A glutamate on a helix near the target's C-terminus sits at the heart of this site, with tyrosines from an earlier stretch of the chain lying nearby. The target is an SRPBCC family protein from Bacillaceae, possibly a single domain of it, and the binder is a 112-residue nanobody. All the structures and effects described here are computed predictions, unverified by experiment.

Target sequence: MIEIKNSVIIHSNKDQVFNYLCDFENFPYWNYSVSKVEKLNKTNNNGYELYGIYRNSSGPRYEEGFIKNLKRGERIVFTINGGWFPYEVEYNLSGKENKIELTNLARLYPNLIKYVPLLLAKNQLKRAVGQNLNVLKETLEQA

Starting nanobody: EVQLVESGGGLVQAGGSLRLSCVASGIDISKSVIAWYRQPPGNERDWVATISRSIILYADSVKGRFTVSRDNAKNTLYLQMNSLEPEDTATYYCWDVYNNIWGQGTLVTVSS

Here is the predicted structure of the unmutated complex.
């Protein structure tokens, strides 16, 4: 398992930040490696609603994921099964009105063959995620 | 009300250059996240570039050829397109990410 963590401070309303994040169809608006995210109107074996994730660039062309855990105003765990390796993205919100810390914690589960290449790319991935979080921050601070 | 108006599109030969403008009203472009998208004929919209207060990001297909800039006094965003290829033929849109407001688009045609 490879873990990548980024944090930003967002000067906006916590409910607005949370609501924007939990609407995963917004994902391409601040993560430009992803071209579309859509609800698939079906559930997995555990009853979780499924999402399709599409890419036109680097990465798997299509993946499926679901919200594994959601605590309103506090935490969202999105789990992606498929593509090149399984991964989870955990978003945590903390703080008070107009000073919200958002933490993005990505957990990557590569097999042995993909582990070393992915570990070597870790810092580059951390930087890319950080740039995406800054776009998200600035988008939400426009209000 | 937020409004975005693109202009500067036209017909250009491969290898040529063109500069697009996006004039904004109802928002302060210096504090906004604005993106350029393009829609090739018969295809979906593709991301081109995003400019925010602190970052500019480009799609791999346009890096080194396209440059985004802004003139805050005119509340205007620019897309400078150099070394144009026929594959760059599309309607180009600017988009206010937060308000989900699109401009009307400006057509760019690159002939071989």
């Amino acid at each position: 398992m490879i873990e990548i963590k980024n944090s930003v401070i967002i000067h906006s309303n916590k409910d607005q930040v949370f609501n924007y994040l939990c609407d995963f169809e917004n994902f391409p608006y601040w993560n430009y490696s992803v071209s579309k995210v859509e609800k698939l109107n079906k559930t997995n074996n555990n009853g979780y609603e499924l999402y399709g994730i599409y890419r036109n660039s680097s990465g798997p062309r299509y993946e499926e994921g679901f919200i594994k855990n959601l605590k309103r105003g506090e935490r969202i765990v999105f789990t992606i099964n498929g593509g090149w390796f399984p991964y989870e993205v955990e978003y945590n919100l903390s703080g008070k009105e107009n000073k919200i810390e958002l933490t993005n914690l990505a957990r990557l589960y590569p097999n042995l063959i993909k582990y070393v290449p992915l570990l070597l790319a870790k810092n580059q991935l951390k930087r890319a995620v950080g740039q995406n979080l800054n776009v998200l921050k600035e988008t939400l601070e426009q209000a | 009300e937020v409004q975005l108006v693109e202009s500067g599109g036209g017909l250009v030969q491969a290898g040529g250059s063109l500069r697009l403008s996006c004039v904004a009203s109802g928002i302060d472009i210096s504090k906004s996240v604005i993106a350029w998208y393009r829609q090739p004929p018969g295809n979906e919209r593709d991301w081109v570039a995003t400019i925010s207060r602190s970052i500019i990001l480009y799609a791999d297909s346009v890096k080194g050829r396209f440059t985004v800039s802004r003139d805050n006094a005119k509340n205007t965003l620019y897309l400078q397109m150099n070394s144009l290829e026929p594959e760059d033929t599309a309607t180009y849109y600017c988009w206010d990410v937060y308000n989900n407001i699109w401009g009307q688009g400006t057509l760019v045609t690159v002939s071989s």

Residues are numbered sequentially along each chain, not by an antibody scheme. That glutamate is the target's Glu138, and the binder's CDR2 loop gathers around it. Each variant is built on the running best and compared with it.

We begin in the binder's CDR1 with Val33 to Thr. The valine rests against the target's Glu138 and Thr139, and a backbone hydrogen bond links it to Gln142. The mutant should bind more avidly than the starting design, so it becomes the running best. Threonine keeps the backbone bond and adds a hydrogen bond to Thr139, probably because it offers a hydroxyl on much the same branched shape. Nearby, the binder's Arg53 gains a salt bridge to Glu138, and its Ile55 trades the target's Gln131 for Val135 and Glu138.

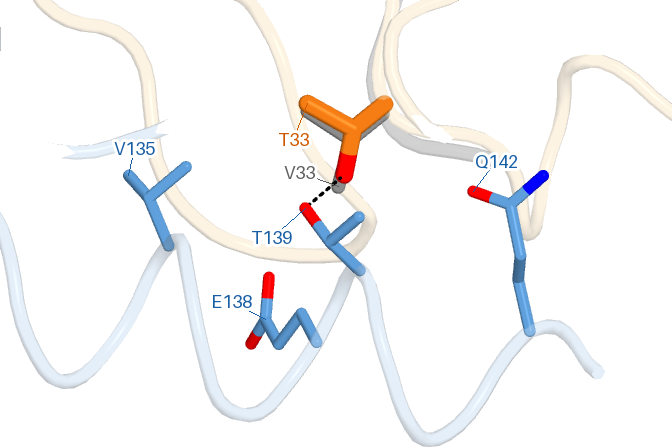
Val33 to Thr, with the old side chain in gray, the new one in orange and the target's Val135, Glu138, Thr139 and Gln142 in blue. In every panel, a dashed line is a polar contact in that particular model; a bond that most other predictions lack is treated as absent in the text.

Next come Ile55 to Leu and Leu57 to Val, together in CDR2. Ile55 lies against the target's Asn134, Val135 and Glu138, and Leu57 against its Tyr32, Gln131 and Val135. In the model, the pair hurts binding badly, and no reliable bound arrangement emerges. Both replacements are still hydrophobic, which suggests that shape matters here, though neither can be blamed individually.

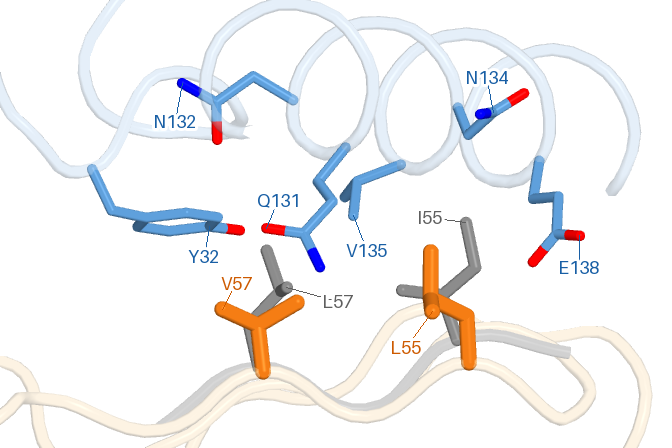
Ile55 to Leu and Leu57 to Val, overlaid on the earlier pose near the target's Tyr32, Gln131, Asn134, Val135 and Glu138.

Ser54 to Ile changes a CDR2 residue that hydrogen-bonds to the target's Glu138 through both backbone and side chain. What this does, basically, is slash predicted binding, leaving the nanobody without a convincing position. Isoleucine has no hydroxyl to offer, and it would likely crowd a charged carboxylate with hydrocarbon.

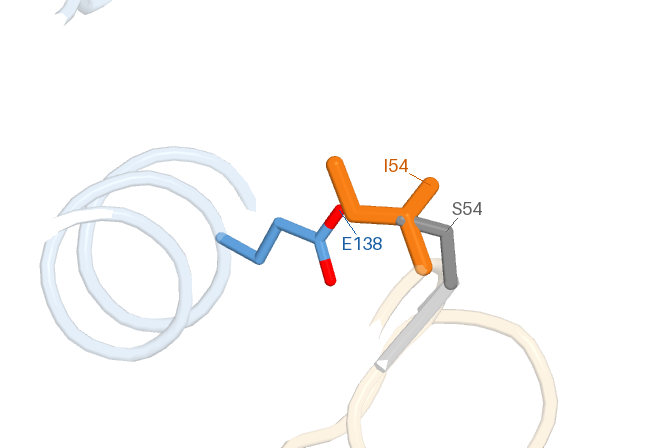
Ser54 to Ile, overlaid on the earlier pose beside the target's Glu138.

In CDR3, Tyr98 to Trp comes with Asn99 to Asp. In the running best, Tyr98 hydrogen-bonds to the target's Gln16 and leans on Thr139, Gln142 and Ala143, while Asn99 only grazes Gln142. The combination appears highly detrimental to modelled binding, and the docking becomes uncertain. The larger ring may fit poorly, or the new negative charge may be unwelcome near this acidic helix.

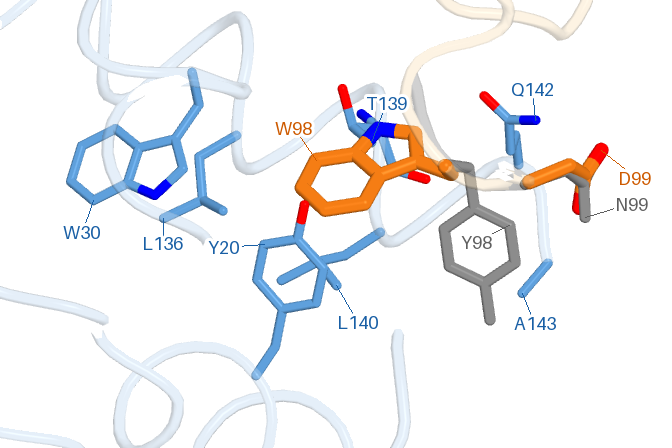
Tyr98 to Trp and Asn99 to Asp, overlaid on the earlier pose near the target's Tyr20, Thr139, Leu140, Gln142 and Ala143.

Tyr98 to Ser alters the same tyrosine alone, where it meets the end of the target's helix. The binder bearing it is predicted to stick far worse than the running best, with no dependable pose. Serine keeps a hydroxyl but probably offers too little reach and nonpolar surface.

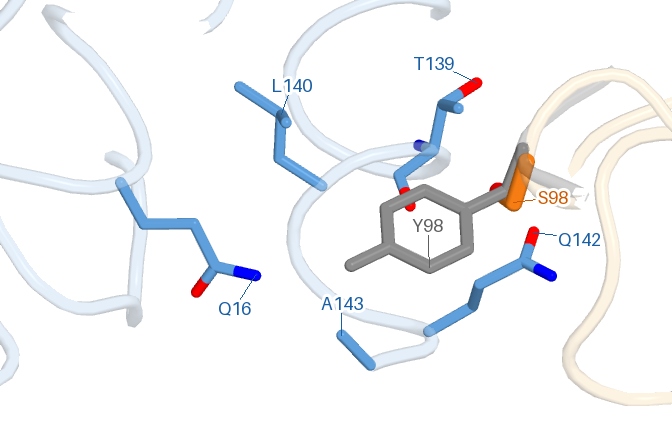
Tyr98 to Ser, overlaid on the earlier pose near the target's Gln16, Thr139, Leu140, Gln142 and Ala143.

Leu57 to Met revisits the CDR2 residue that touches the target's Tyr32, Gln131 and Val135. This mutant is expected to bind far less avidly, and the model cannot place it with confidence. A longer, more flexible side chain may fill that space less snugly than branched leucine.

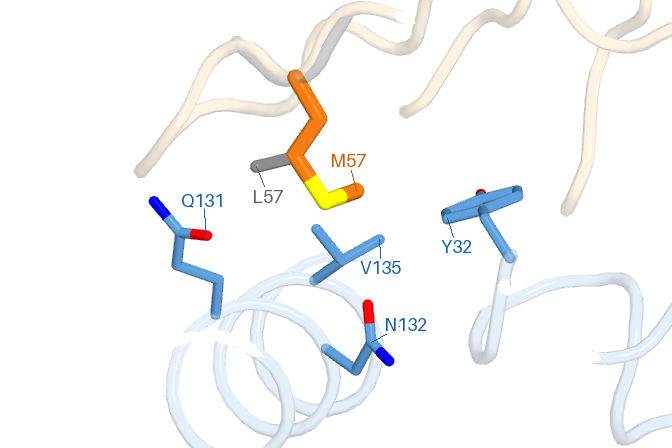
Leu57 to Met, overlaid on the earlier pose near the target's Tyr32, Gln131 and Val135.

Val97 to Arg replaces a CDR3 residue nestled against the target's Tyr29 and Thr139. The mutation hurts computed binding severely and yields no trustworthy complex. A long, charged side chain is plausibly hard to accommodate where a compact hydrophobic one sat.

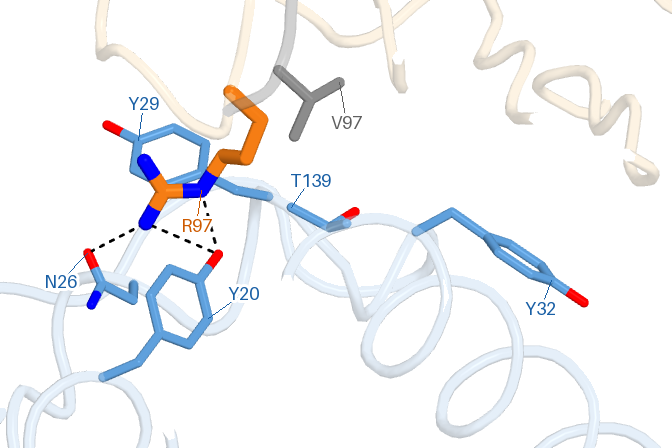
Val97 to Arg, with the target's Tyr20, Tyr29, Tyr32 and Thr139.

Another variant combines Arg53 to Lys with Val97 to Leu. Arg53 forms salt bridges with the target's Glu138 and Glu141, plus a backbone hydrogen bond to Glu138, and Val97 still contacts Tyr29 and Thr139. The predicted effect is a steep drop in binding, with the pose unresolved. Lysine lacks arginine's broad hydrogen-bonding head and leucine needs more room than valine, so either or both could be responsible.

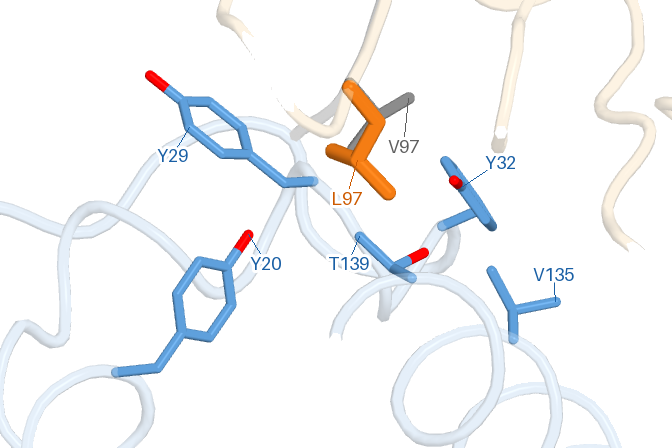
Val97 to Leu, overlaid on the earlier pose near the target's Tyr20, Tyr29, Val135 and Thr139.

Ser32 to Lys in the binder's CDR1 is paired with Ser52 to Thr in CDR2. Ser32 just brushes the target's Gln142, while Ser52 touches and hydrogen-bonds to Glu138. The pair appears beneficial to predicted binding, and both mutations join the running best. Thr52 retains the hydrogen bond and adds contact with Val135, Lys32 stays peripheral, and the binder's Tyr98 picks up the target's Leu140. Threonine's extra methyl is a tempting explanation, but this variant cannot divide the credit.

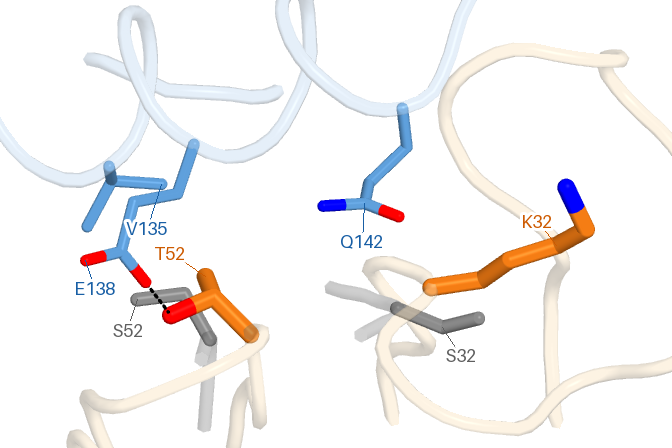
Ser32 to Lys and Ser52 to Thr, with the target's Val135, Glu138 and Gln142.

Tyr98 to Asp returns to CDR3, where the ring now lies against the target's Thr139, Leu140 and Ala143. A binder carrying it is expected to stick far worse than the running best, and it finds no credible placement. A short, charged side chain seems ill suited to this largely nonpolar patch.

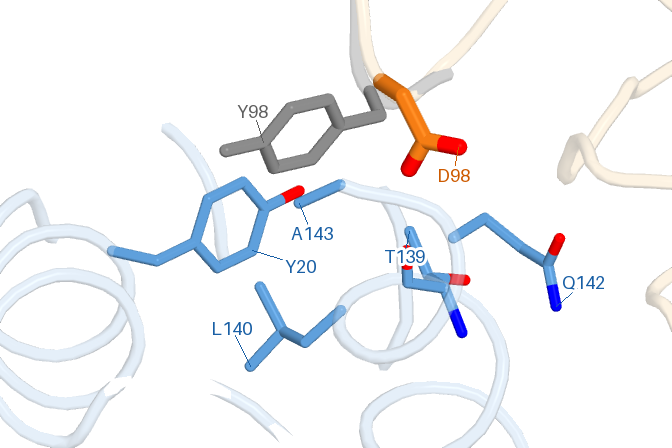
Tyr98 to Asp, overlaid on the earlier pose near the target's Tyr20, Thr139, Leu140 and Ala143.

Lys32 to Tyr changes the binder residue that skims the target's Gln142. By prediction, this mutant should bind about as well as the running best, so lysine stays. The ring makes fuller contact with Gln142, but that apparently counts for little at the rim of the interface.

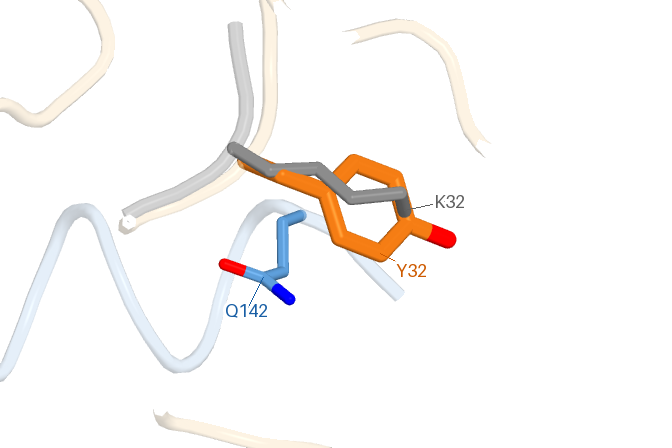
The binder's Lys32 to Tyr, beside the target's Gln142.

Tyr98 to Lys puts a positive charge in place of the ring that covers the target's Thr139, Leu140 and Ala143. This hurts modelled binding, though less drastically than aspartate. Lysine leaves those partners to lie along Gln142 and hydrogen-bond to its backbone. Its hydrocarbon stem may only partly replace the lost nonpolar surface.

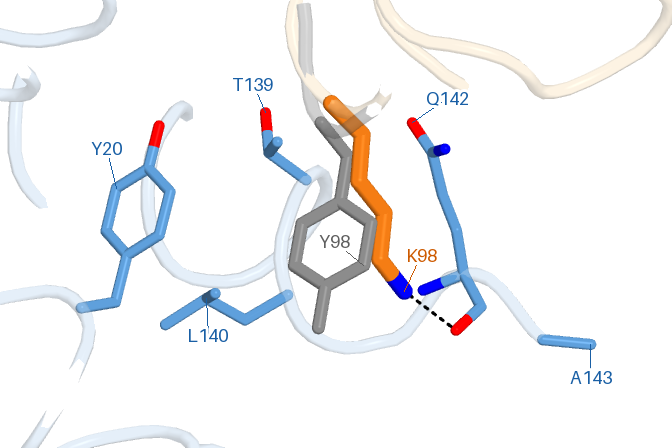
Tyr98 to Lys, with the target's Tyr20, Thr139, Leu140, Gln142 and Ala143.

Tyr98 to Leu swaps that ring, with the same contacts, for a branched aliphatic group. What it does is boost predicted binding, and it becomes the running best. Leucine settles against the target's Tyr20 and Gln142 in place of the old partners. Taken together, the variants here suggest that a medium-sized hydrophobe fits well and that aromaticity is unnecessary.

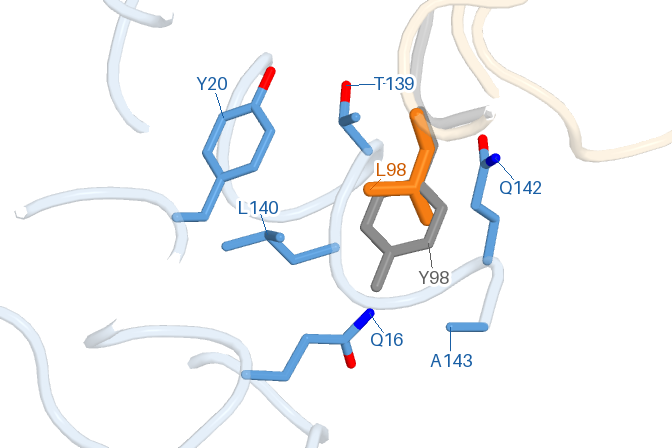
Tyr98 to Leu, with the target's Gln16, Tyr20, Thr139, Leu140, Gln142 and Ala143.

Arg53 to Thr changes the CDR2 residue that pairs with the target's Glu138 and Glu141. It appears strongly detrimental to computed binding. The backbone hydrogen bond to Glu138 survives, but the packing and salt bridges vanish, probably because threonine has neither the length nor the charge.

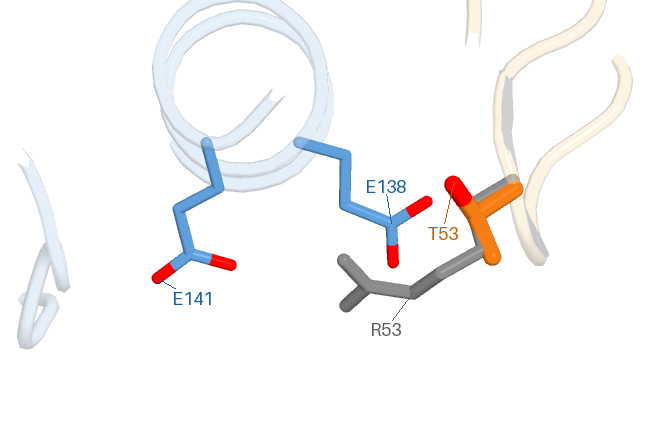
Arg53 to Thr, with the target's Glu138 and Glu141.

Ile55 to Ala trims the CDR2 side chain lying across the target's Asn134, Val135 and Glu138. This binder is predicted to stick far worse than the running best, and its orientation is left in doubt. A lone methyl likely cannot cover that stretch of helix.

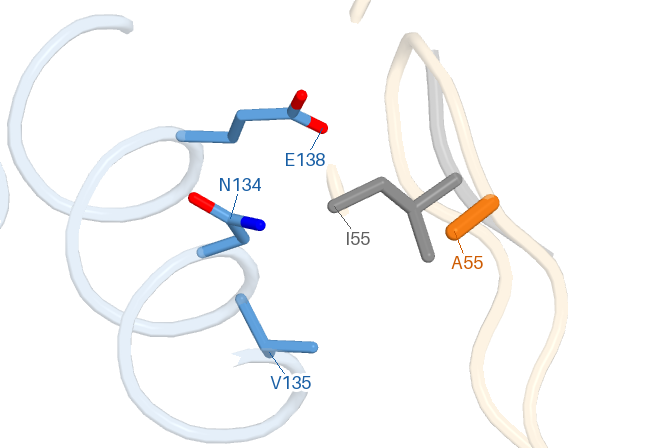
Ile55 to Ala, overlaid on the earlier pose near the target's Asn134, Val135 and Glu138.

The best design overall carries Ser32 to Lys, Val33 to Thr, Ser52 to Thr and Tyr98 to Leu. It is predicted to bind far better than the start, although confidence in its interface is only moderate.

Final nanobody: EVQLVESGGGLVQAGGSLRLSCVASGIDISKKTIAWYRQPPGNERDWVATITRSIILYADSVKGRFTVSRDNAKNTLYLQMNSLEPEDTATYYCWDVLNNIWGQGTLVTVSS

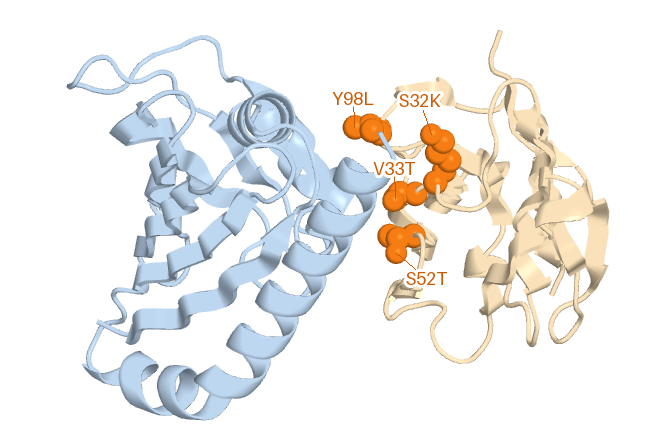
The final complex, with the target in pale blue, the binder in pale orange and the side chains that differ from the start as orange spheres.

For this target, the predictions favor a polar grip on Glu138, with hydroxyls at binder positions 52 and 54 and an arginine at 53 that also reaches Glu141. They favor threonine at 33 to hydrogen-bond with Thr139. Around that core they prefer well-fitted hydrophobes: Ile55 and Leu57 over the target's Val135, a compact Val97, and Leu98 against the target's Tyr20. Binder position 32 looks more forgiving.

The framework's Trp47 and CDR2's Thr50 meet the target's Tyr32, CDR3's Trp95 meets its Tyr29, and the framework's Glu44 pairs with its Lys36, but none of these binder residues was varied. The changes the predictions argue against are a short, neutral residue at 53, a bulky hydrophobe at 54, a trimmed side chain at 55, methionine at 57, arginine at 97, and small polar or charged residues at 98.